A binder for primosomal replication protein N from Pelistega faces a mixed chemical problem. The site spans strands, loops and a helix, and nonpolar groups lie close to polar ones that are costly to pull out of water. The binder here is a nanobody, and each round edits the parent sequence, the best design up to that point. All structures and binding outcomes are computed estimates, and none has been measured.

Target sequence: MNQLNLRARVIEVKPLRFTPAGIPVQELLLEHCGESLEAGYTRKVEFTVLAVAIGEIAQQVQQVALGTEITIQGFLSSSRKNSSKLVLHIQSAQFARQVPSKVLV

Starting nanobody: EVQLVESGGGQVETGGSLRLSCQASGSVSSIKLMAWFRQRPGKEREFVATIWSLTGTTTYGSSVKGRFTISRDNAKSTVYLQMNSLKPEDTAVYYCYAWMGRSVSWGQGTQVTVSS

Folding the sequences together gives this model.
């Protein structure tokens, strides 16, 4: 099983692109800041991860305002064969209800 | 199933304008995104502009942003590409595209030629 739940903030919305088959792809850069219990202690956890929304989910995440908190269900995959760089593939997402309507530049 | 028919291509001088039209027919309610692509001589087909059916949100390729405008008329099931300030580099076959989630449809293309 390869399933992940992540709460993160959107720090970059890349330009919409298309696969060779014509499928829309929206890439986001996400920042996670949280805490986890490990060995009986609370640890601060911070990282950034590239996320990709392919197909219909691309519409749901398109034009999301920077700084929006997003909760994601998805899976990890390598960026290409034999790469240790991982990408989060978004299957579903929920947004904080105070997402401003802003034009992204 | 969706069928797409482009029109409005032709020859125009540098700095000129053209408006392309793409009429959709068939299962048009299934369309989630419509777009224009182009294929320049000796190049791969490239994205030009999109419009999402649900939100009406538009996006543009970097080489056409500010010069081209995609719009739609839902009553006529038609999407337009207004092309202003045309350059010789815009010479291409322009294709209408519709994405229905599990399938895509392409038009047959319309030639745009920008002369110096």
């Amino acid at each position: 099983m390869n399933q992940l739940n992540l709460r993160a903030r959107v720090i970059e919305v890349k330009p919409l692109r298309f696969t060779p088959a014509g499928i829309p792809v929206q890439e986001l850069l996400l920042e996670h800041c949280g805490e986890s219990l490990e060995a009986g202690y609370t640890r601060k956890v911070e990282f950034t991860v590239l996320a990709v929304a392919i197909g219909e989910i691309a519409q749901q995440v398109q034009q999301v305002a920077l700084g929006t908190e997003i909760t994601i269900q998805g899976f990890l995959s390598s960026s290409r064969k034999n790469s240790s760089k991982l990408v989060l593939h978004i299957q579903s997402a929920q947004f904080a209800r105070q997402v401003p309507s802003k034009v992204l530049v | 199933e969706v069928q797409l028919v482009e029109s409005g291509g032709g020859q125009v001088e540098t700095g000129g304008s053209l408006r392309l039209s793409c009429q959709a027919s068939g299962s048009v309610s299934s369309i989630k995104l419509m777009a224009w692509f182009r294929q320049r001589p000796g190049k791969e087909r490239e994205f030009v502009a999109t419009i999402w059916s649900l939100t009406g949100t538009t996006t543009y390729g970097s080489s056409v942003k500010g010069r081209f405008t995609i719009s739609r008329d839902n009553a006529k099931s038609t999407v337009y590409l207004q092309m202003n300030s045309l350059k010789p580099e815009d010479t291409a076959v322009y294709y209408c595209y519709a994405w229905m989630g599990r399938s895509v449809s392409w038009g047959q293309g319309t030639q745009v030629t920008v002369s110096s």

Numbering runs sequentially along each chain, without an antibody scheme. Edits always refer to the binder, whose variable loops are CDR1, CDR2 and CDR3.

## Round 1

Problem: Would W52S strengthen the predicted grip on the target?

Solution: No, it weakens it. The edit replaces a large CDR2 aromatic with a small polar group. Neither version settles into a reliable pose, so contacts cannot explain the loss.

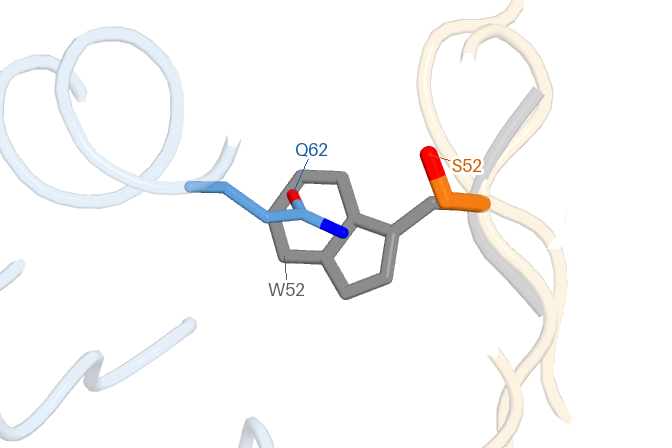
W52S near target Gln62, with the old binder laid onto the new pose; close-ups show old side chains gray, new ones orange and target residues blue. Throughout, dashed lines are the polar contacts of just the one model drawn; the text counts only contacts that most of the models share.

## Round 2

Problem: Is predicted binding gained or reduced with T50I+L54Y?

Solution: Reduced. CDR2 trades a hydroxyl for hydrocarbon and gains an aromatic ring, but the binder's placement stays too uncertain to show why this hurts.

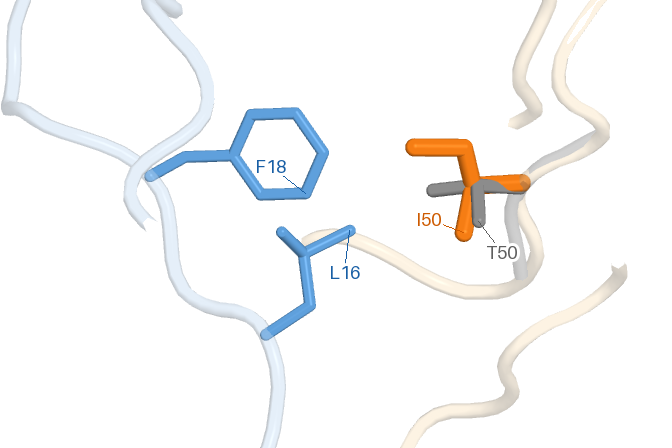
T50I with target Leu16 and Phe18.

## Round 3

Problem: Does L54Y+T57I+T59I+Y97G improve modelled binding?

Solution: No, it makes it worse. CDR2 gains bulk while CDR3 loses a ring. With four edits and no dependable pose, none can be singled out.

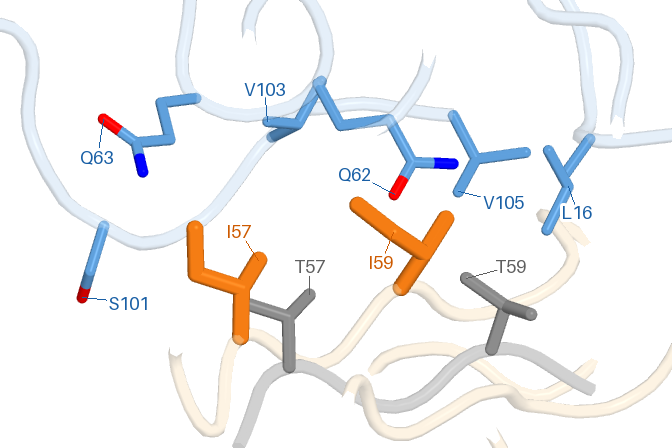
T57I and T59I with target Leu16, Gln62, Gln63, Ser101, Val103 and Val105.

## Round 4

Problem: Is the nanobody a worse predicted binder after T55N+W99F?

Solution: No, it binds far better in the model, and a defined pose appears. In CDR3, Phe99 rests against target Ile23, Pro24, Gly55 and Glu56, while Asn55 in CDR2 only grazes target Gln59. The smaller ring may suit this largely nonpolar patch better than tryptophan, though neither edit is tested alone. Both enter the parent sequence.

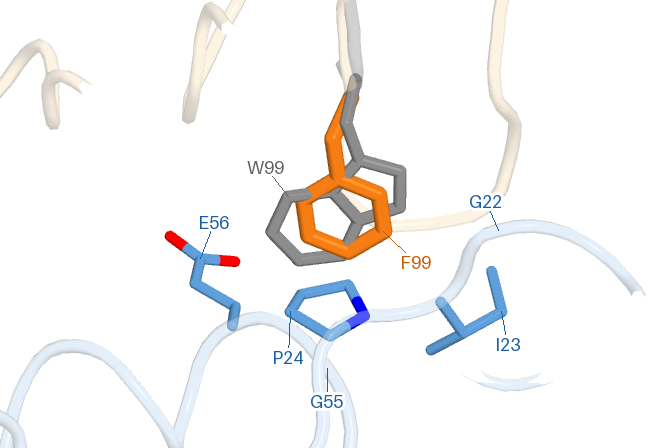
W99F with target Gly22, Ile23, Pro24, Gly55 and Glu56.

## Round 5

Problem: Is the L33V+Y97I variant expected to bind less well than the parent sequence?

Solution: Yes, far less well, and its pose becomes uncertain. In the parent sequence, CDR1's Leu33 meets target Phe18 and Pro24, while CDR3's Tyr97 lies against target Phe18 and Gly22 and hydrogen-bonds to the glycine's backbone. Valine is shorter and isoleucine has neither ring nor hydroxyl, so either edit could be responsible.

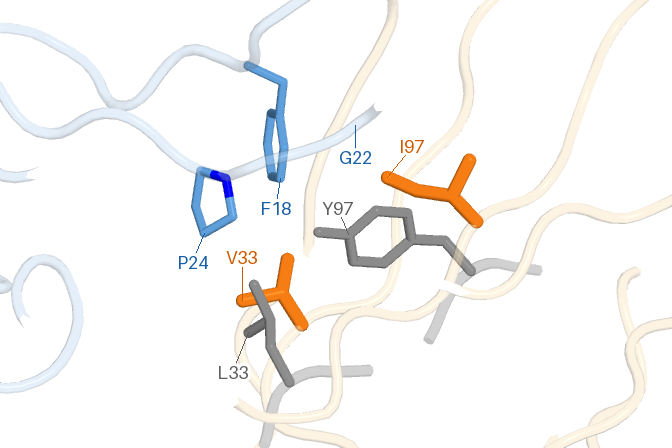
Y97I and L33V with target Phe18, Gly22 and Pro24.

## Round 6

Problem: Would T50R+T58A tighten the computed grip?

Solution: No, it loosens it greatly, leaving no reliable pose. In CDR2, Thr50 normally sits against target Leu16 and Phe18, an unpromising place for a long, charged arginine. Binder Thr58 hydrogen-bonds to target Gln63 through its backbone, which alanine also has, so arginine is the likelier culprit.

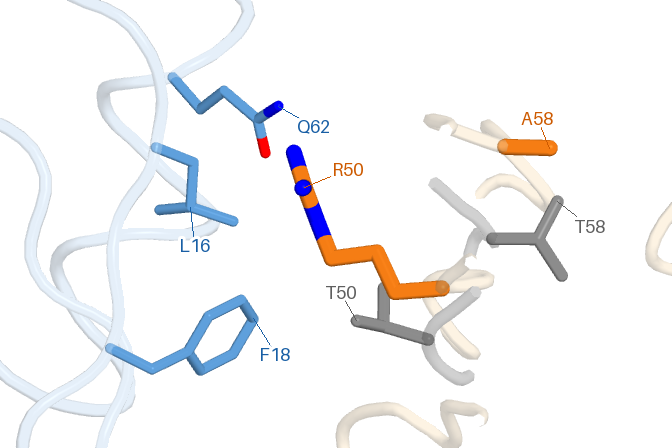
T50R and T58A with target Leu16, Phe18 and Gln62.

## Round 7

Problem: Is modelled binding gained or reduced with W52Y?

Solution: Sharply reduced, and the placement becomes unclear. Binder Trp52 spans target Pro24, Ala58, Gln59 and Gln62, linking strand to helix. Tyrosine is also aromatic, but its single ring probably cannot cover the same surface.

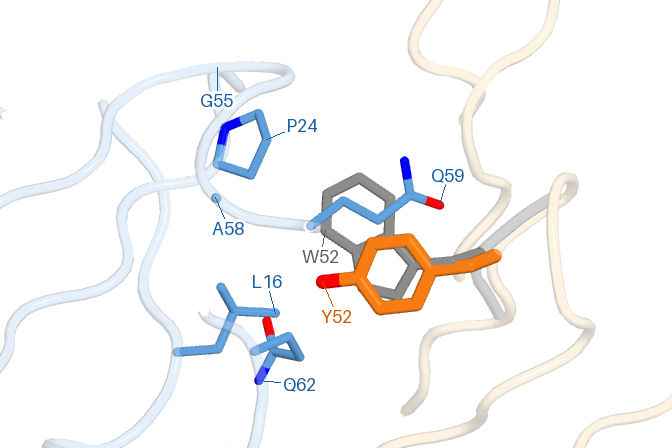
W52Y, with the variant laid onto the earlier design's pose, near target Leu16, Pro24, Gly55, Ala58, Gln59 and Gln62.

## Round 8

Problem: Does T57I improve predicted binding?

Solution: Yes. In CDR2, Thr57 touches only target Gln63, whereas Ile57 reaches Gln62 too, plausibly because the larger side chain can lie along the glutamines' carbon stems. The backbone of binder Leu54 also gains a hydrogen bond to target Gln59. The edit is kept, although it belonged to a losing combination in round 3.

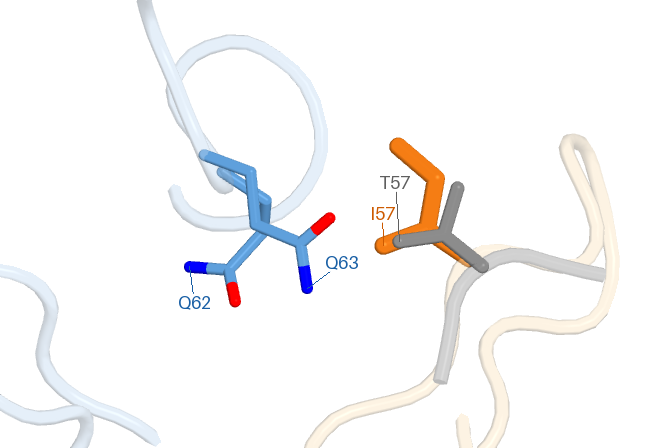
T57I with target Gln62 and Gln63.

## Round 9

Problem: Is the nanobody expected to be a worse binder after W52T+F99Q?

Solution: Yes, much worse, with no settled pose. Binder Trp52 and Phe99 both cover target Pro24, with the former extending to Ala58, Gln59 and Gln62 and the latter to Ile23 and Gly55. Polar replacements presumably give up much of that packing.

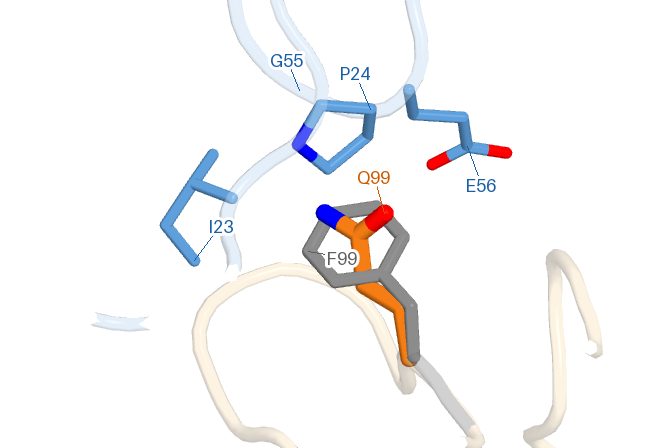
F99Q, with the variant laid onto the earlier design's pose, near target Ile23, Pro24, Gly55 and Glu56.

## Round 10

Problem: Does the I57L+T58S+Y97R+F99N variant bind less well in the model?

Solution: Yes, far less well, and no clear pose remains. The CDR2 edits are conservative, but CDR3 swaps both rings that cover target Phe18 and the Gly22 to Pro24 stretch for charged or polar groups. That seems the likelier cause, though it is not isolated.

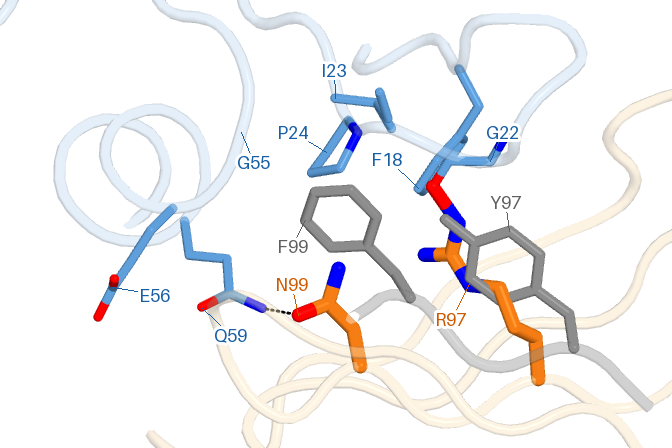
Y97R and F99N with target Phe18, Gly22, Ile23, Pro24, Gly55, Glu56 and Gln59.

## Round 11

Problem: Would K32R+L33V+L54R+T58I strengthen the predicted hold?

Solution: No, it weakens it greatly. In CDR1, Arg32 keeps lysine's salt bridge to target Glu56 but loses its packing there. Binder Arg54 still touches target Gln59 without the former backbone hydrogen bond, and Ile58 retains the backbone bond to target Gln63. Binder Val33 loses target Phe18 and Pro24 altogether, suggesting that it is too short, though the other edits may contribute.

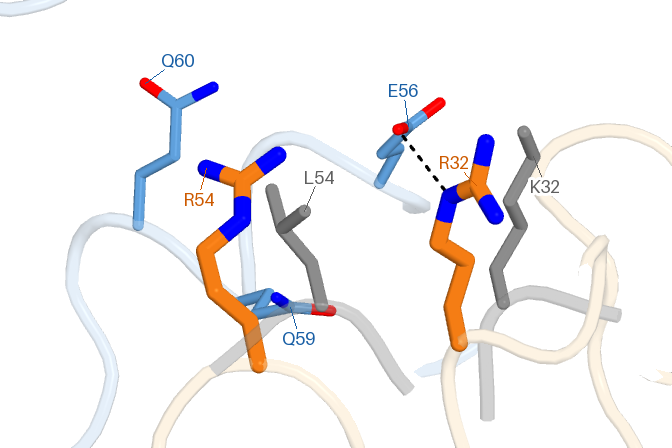
K32R and L54R with target Glu56, Gln59 and Gln60.

## Round 12

Problem: Is computed binding gained or reduced with L54W+F99M?

Solution: Reduced. Binder Trp54 makes the same contacts with target Gln59 as leucine, while Met99 keeps target Pro24 but loses Ile23 and Gly55. Binder Tyr97 also slips off target Phe18, and binder Val104 off target Gly22. A rigid ring at position 99 may help seat the rest of CDR3.

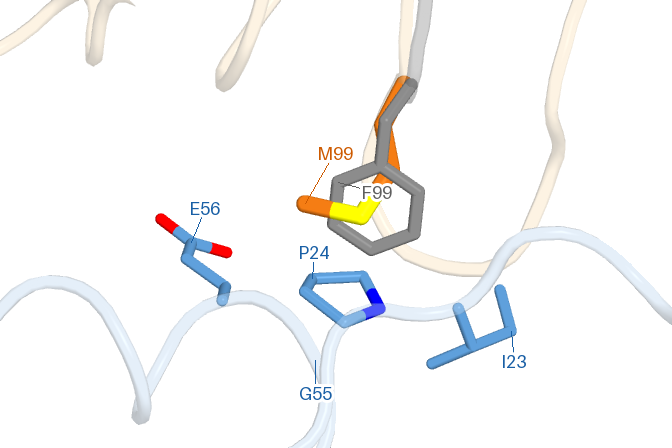
F99M with target Ile23, Pro24, Gly55 and Glu56.

## Round 13

Problem: Does L33I+F99M improve expected binding?

Solution: No, it makes it far worse. Binder Ile33 keeps target Phe18 but misses Pro24. Binder Met99 touches target Pro24 and Glu56, again missing Ile23 and Gly55, and binder Val104 leaves target Gly22. The steeper fall than in round 12 hints that isoleucine, branched near the backbone like valine, fits position 33 poorly.

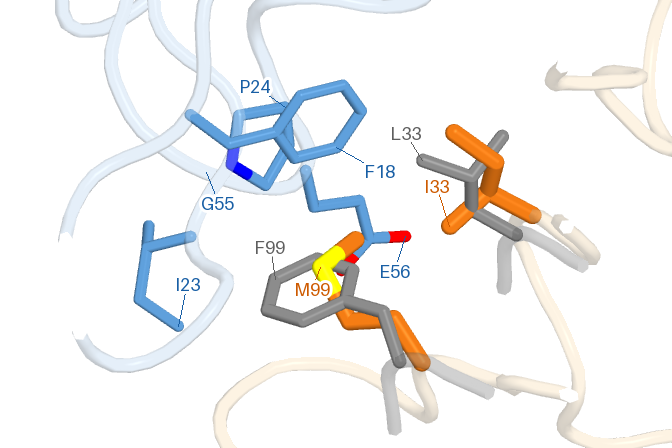
F99M and L33I with target Phe18, Ile23, Pro24, Gly55 and Glu56.

## Round 14

Problem: Is the nanobody a worse predicted binder after V28T+L33M+S53I+T58I?

Solution: No, the prediction is better, and all four edits carry forward. Binder Met33 reaches both target Phe18 and Pro24, as leucine does. Position 28 in CDR1 still has no lasting contact, and position 53 in CDR2 still just brushes target Gln59. Binder Trp52 gains contact with target Glu56, yet the backbone hydrogen bonds from binder positions 54 and 58 disappear. These mixed changes do not identify the source of the gain.

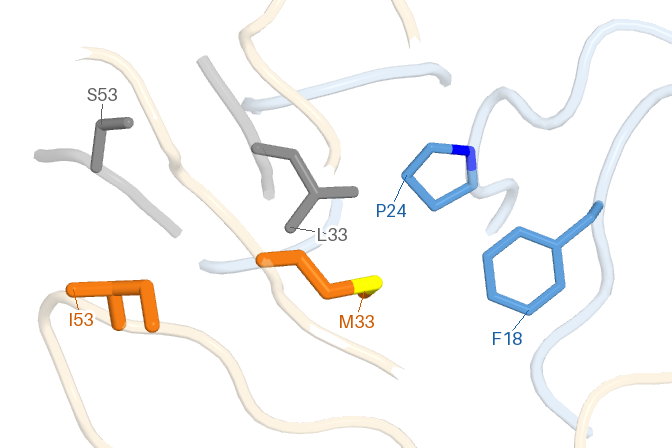
L33M and S53I with target Phe18 and Pro24.

## Round 15

Problem: Is the I57T+F99Q variant predicted to bind less well than the parent sequence?

Solution: Yes, far less well, with no trustworthy pose. The edits remove binder Ile57 from target Gln62 and Gln63, and binder Phe99 from target Ile23, Pro24, Gly55 and Glu56. Threonine at 57 allowed a pose in round 4, so the lost ring probably matters more.

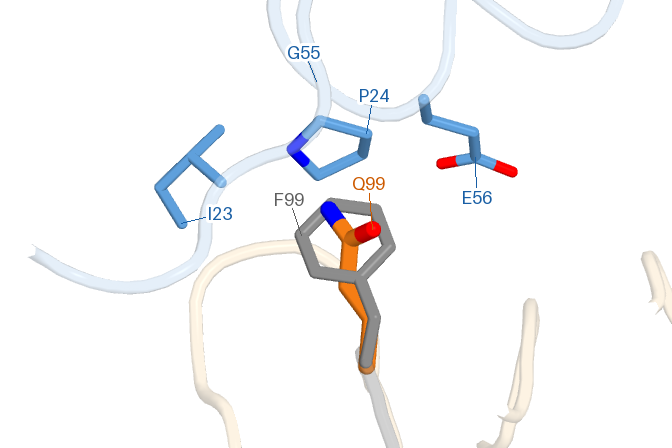
F99Q, with the variant laid onto the earlier design's pose, beside target Ile23, Pro24, Gly55 and Glu56.

## Round 16

Problem: Would T50N strengthen the modelled grip?

Solution: No, it weakens it. Binder Thr50 nestles against target Leu16 and Phe18, whereas Asn50 only skims target Leu16 and Gln62. The amide likely suits these nonpolar neighbours less well than threonine's methyl group.

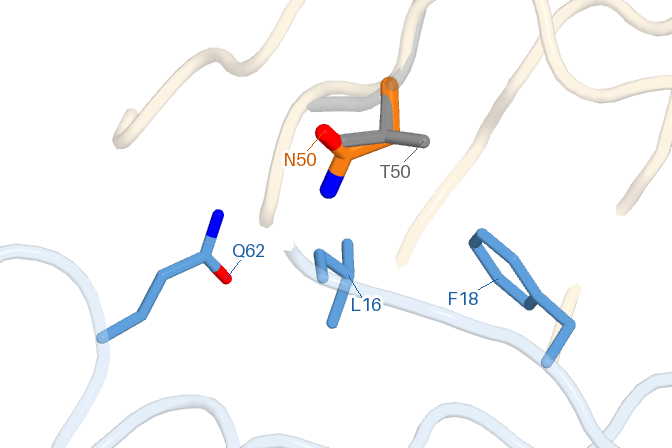
T50N with target Leu16, Phe18 and Gln62.

## Round 17

Problem: Is predicted binding gained or reduced with I53M?

Solution: Neither; it is about the same. Both side chains make only glancing contact with target Gln59, so the swap probably has little to act on. The parent sequence stays.

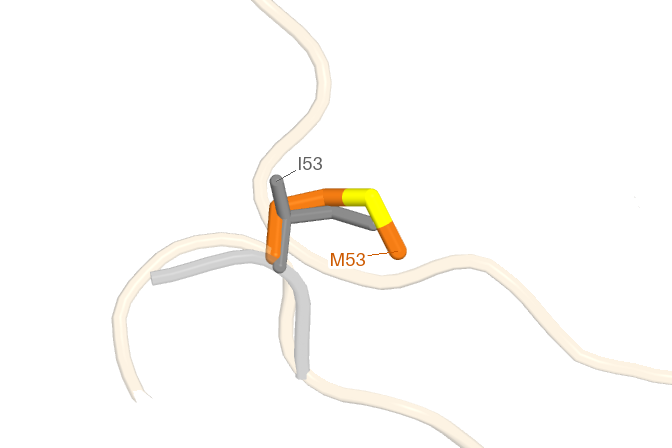
I53M, with no target residue close enough to be drawn.

## What the target wants

The best design comes from round 14 and carries V28T+L33M+S53I+T55N+T57I+T58I+W99F. It has a confidently modelled interface and is predicted to bind far better than the start.

Final nanobody: EVQLVESGGGQVETGGSLRLSCQASGSTSSIKMMAWFRQRPGKEREFVATIWILNGIITYGSSVKGRFTISRDNAKSTVYLQMNSLKPEDTAVYYCYAFMGRSVSWGQGTQVTVSS

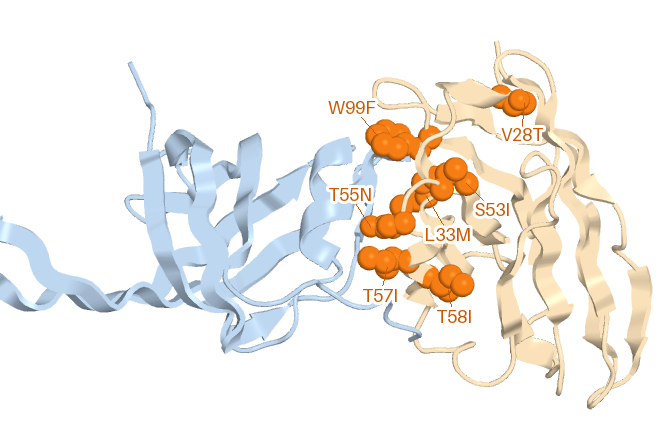
The whole final complex, with the target pale blue, the binder pale orange and side chains that differ from the start as orange spheres.

The predictions favor close nonpolar cover of target Leu16, Phe18, Ile23 and Pro24. On the binder, that means phenylalanine at 99, methionine or leucine at 33, and compact threonine at 50, with framework Phe37 and Phe47 also meeting target Phe18 and binder Thr59 meeting target Leu16. Binder Tyr97 supplies both a ring and a hydrogen bond to the backbone of target Gly22, which binder Val104 also touches.

Along the target's helix, the models favor tryptophan at binder position 52, which in the final design hydrogen-bonds to target Gln62, and isoleucine at 57 against target Gln62 and Gln63. Binder Lys32 pairs with target Glu56, and binder Asn55 rests on target Gln59.

The predictions argue against a smaller side chain at 52 or asparagine at 50. From combined edits, they also caution against losing the ring at 97 or 99, valine or isoleucine at 33, and arginine at 50.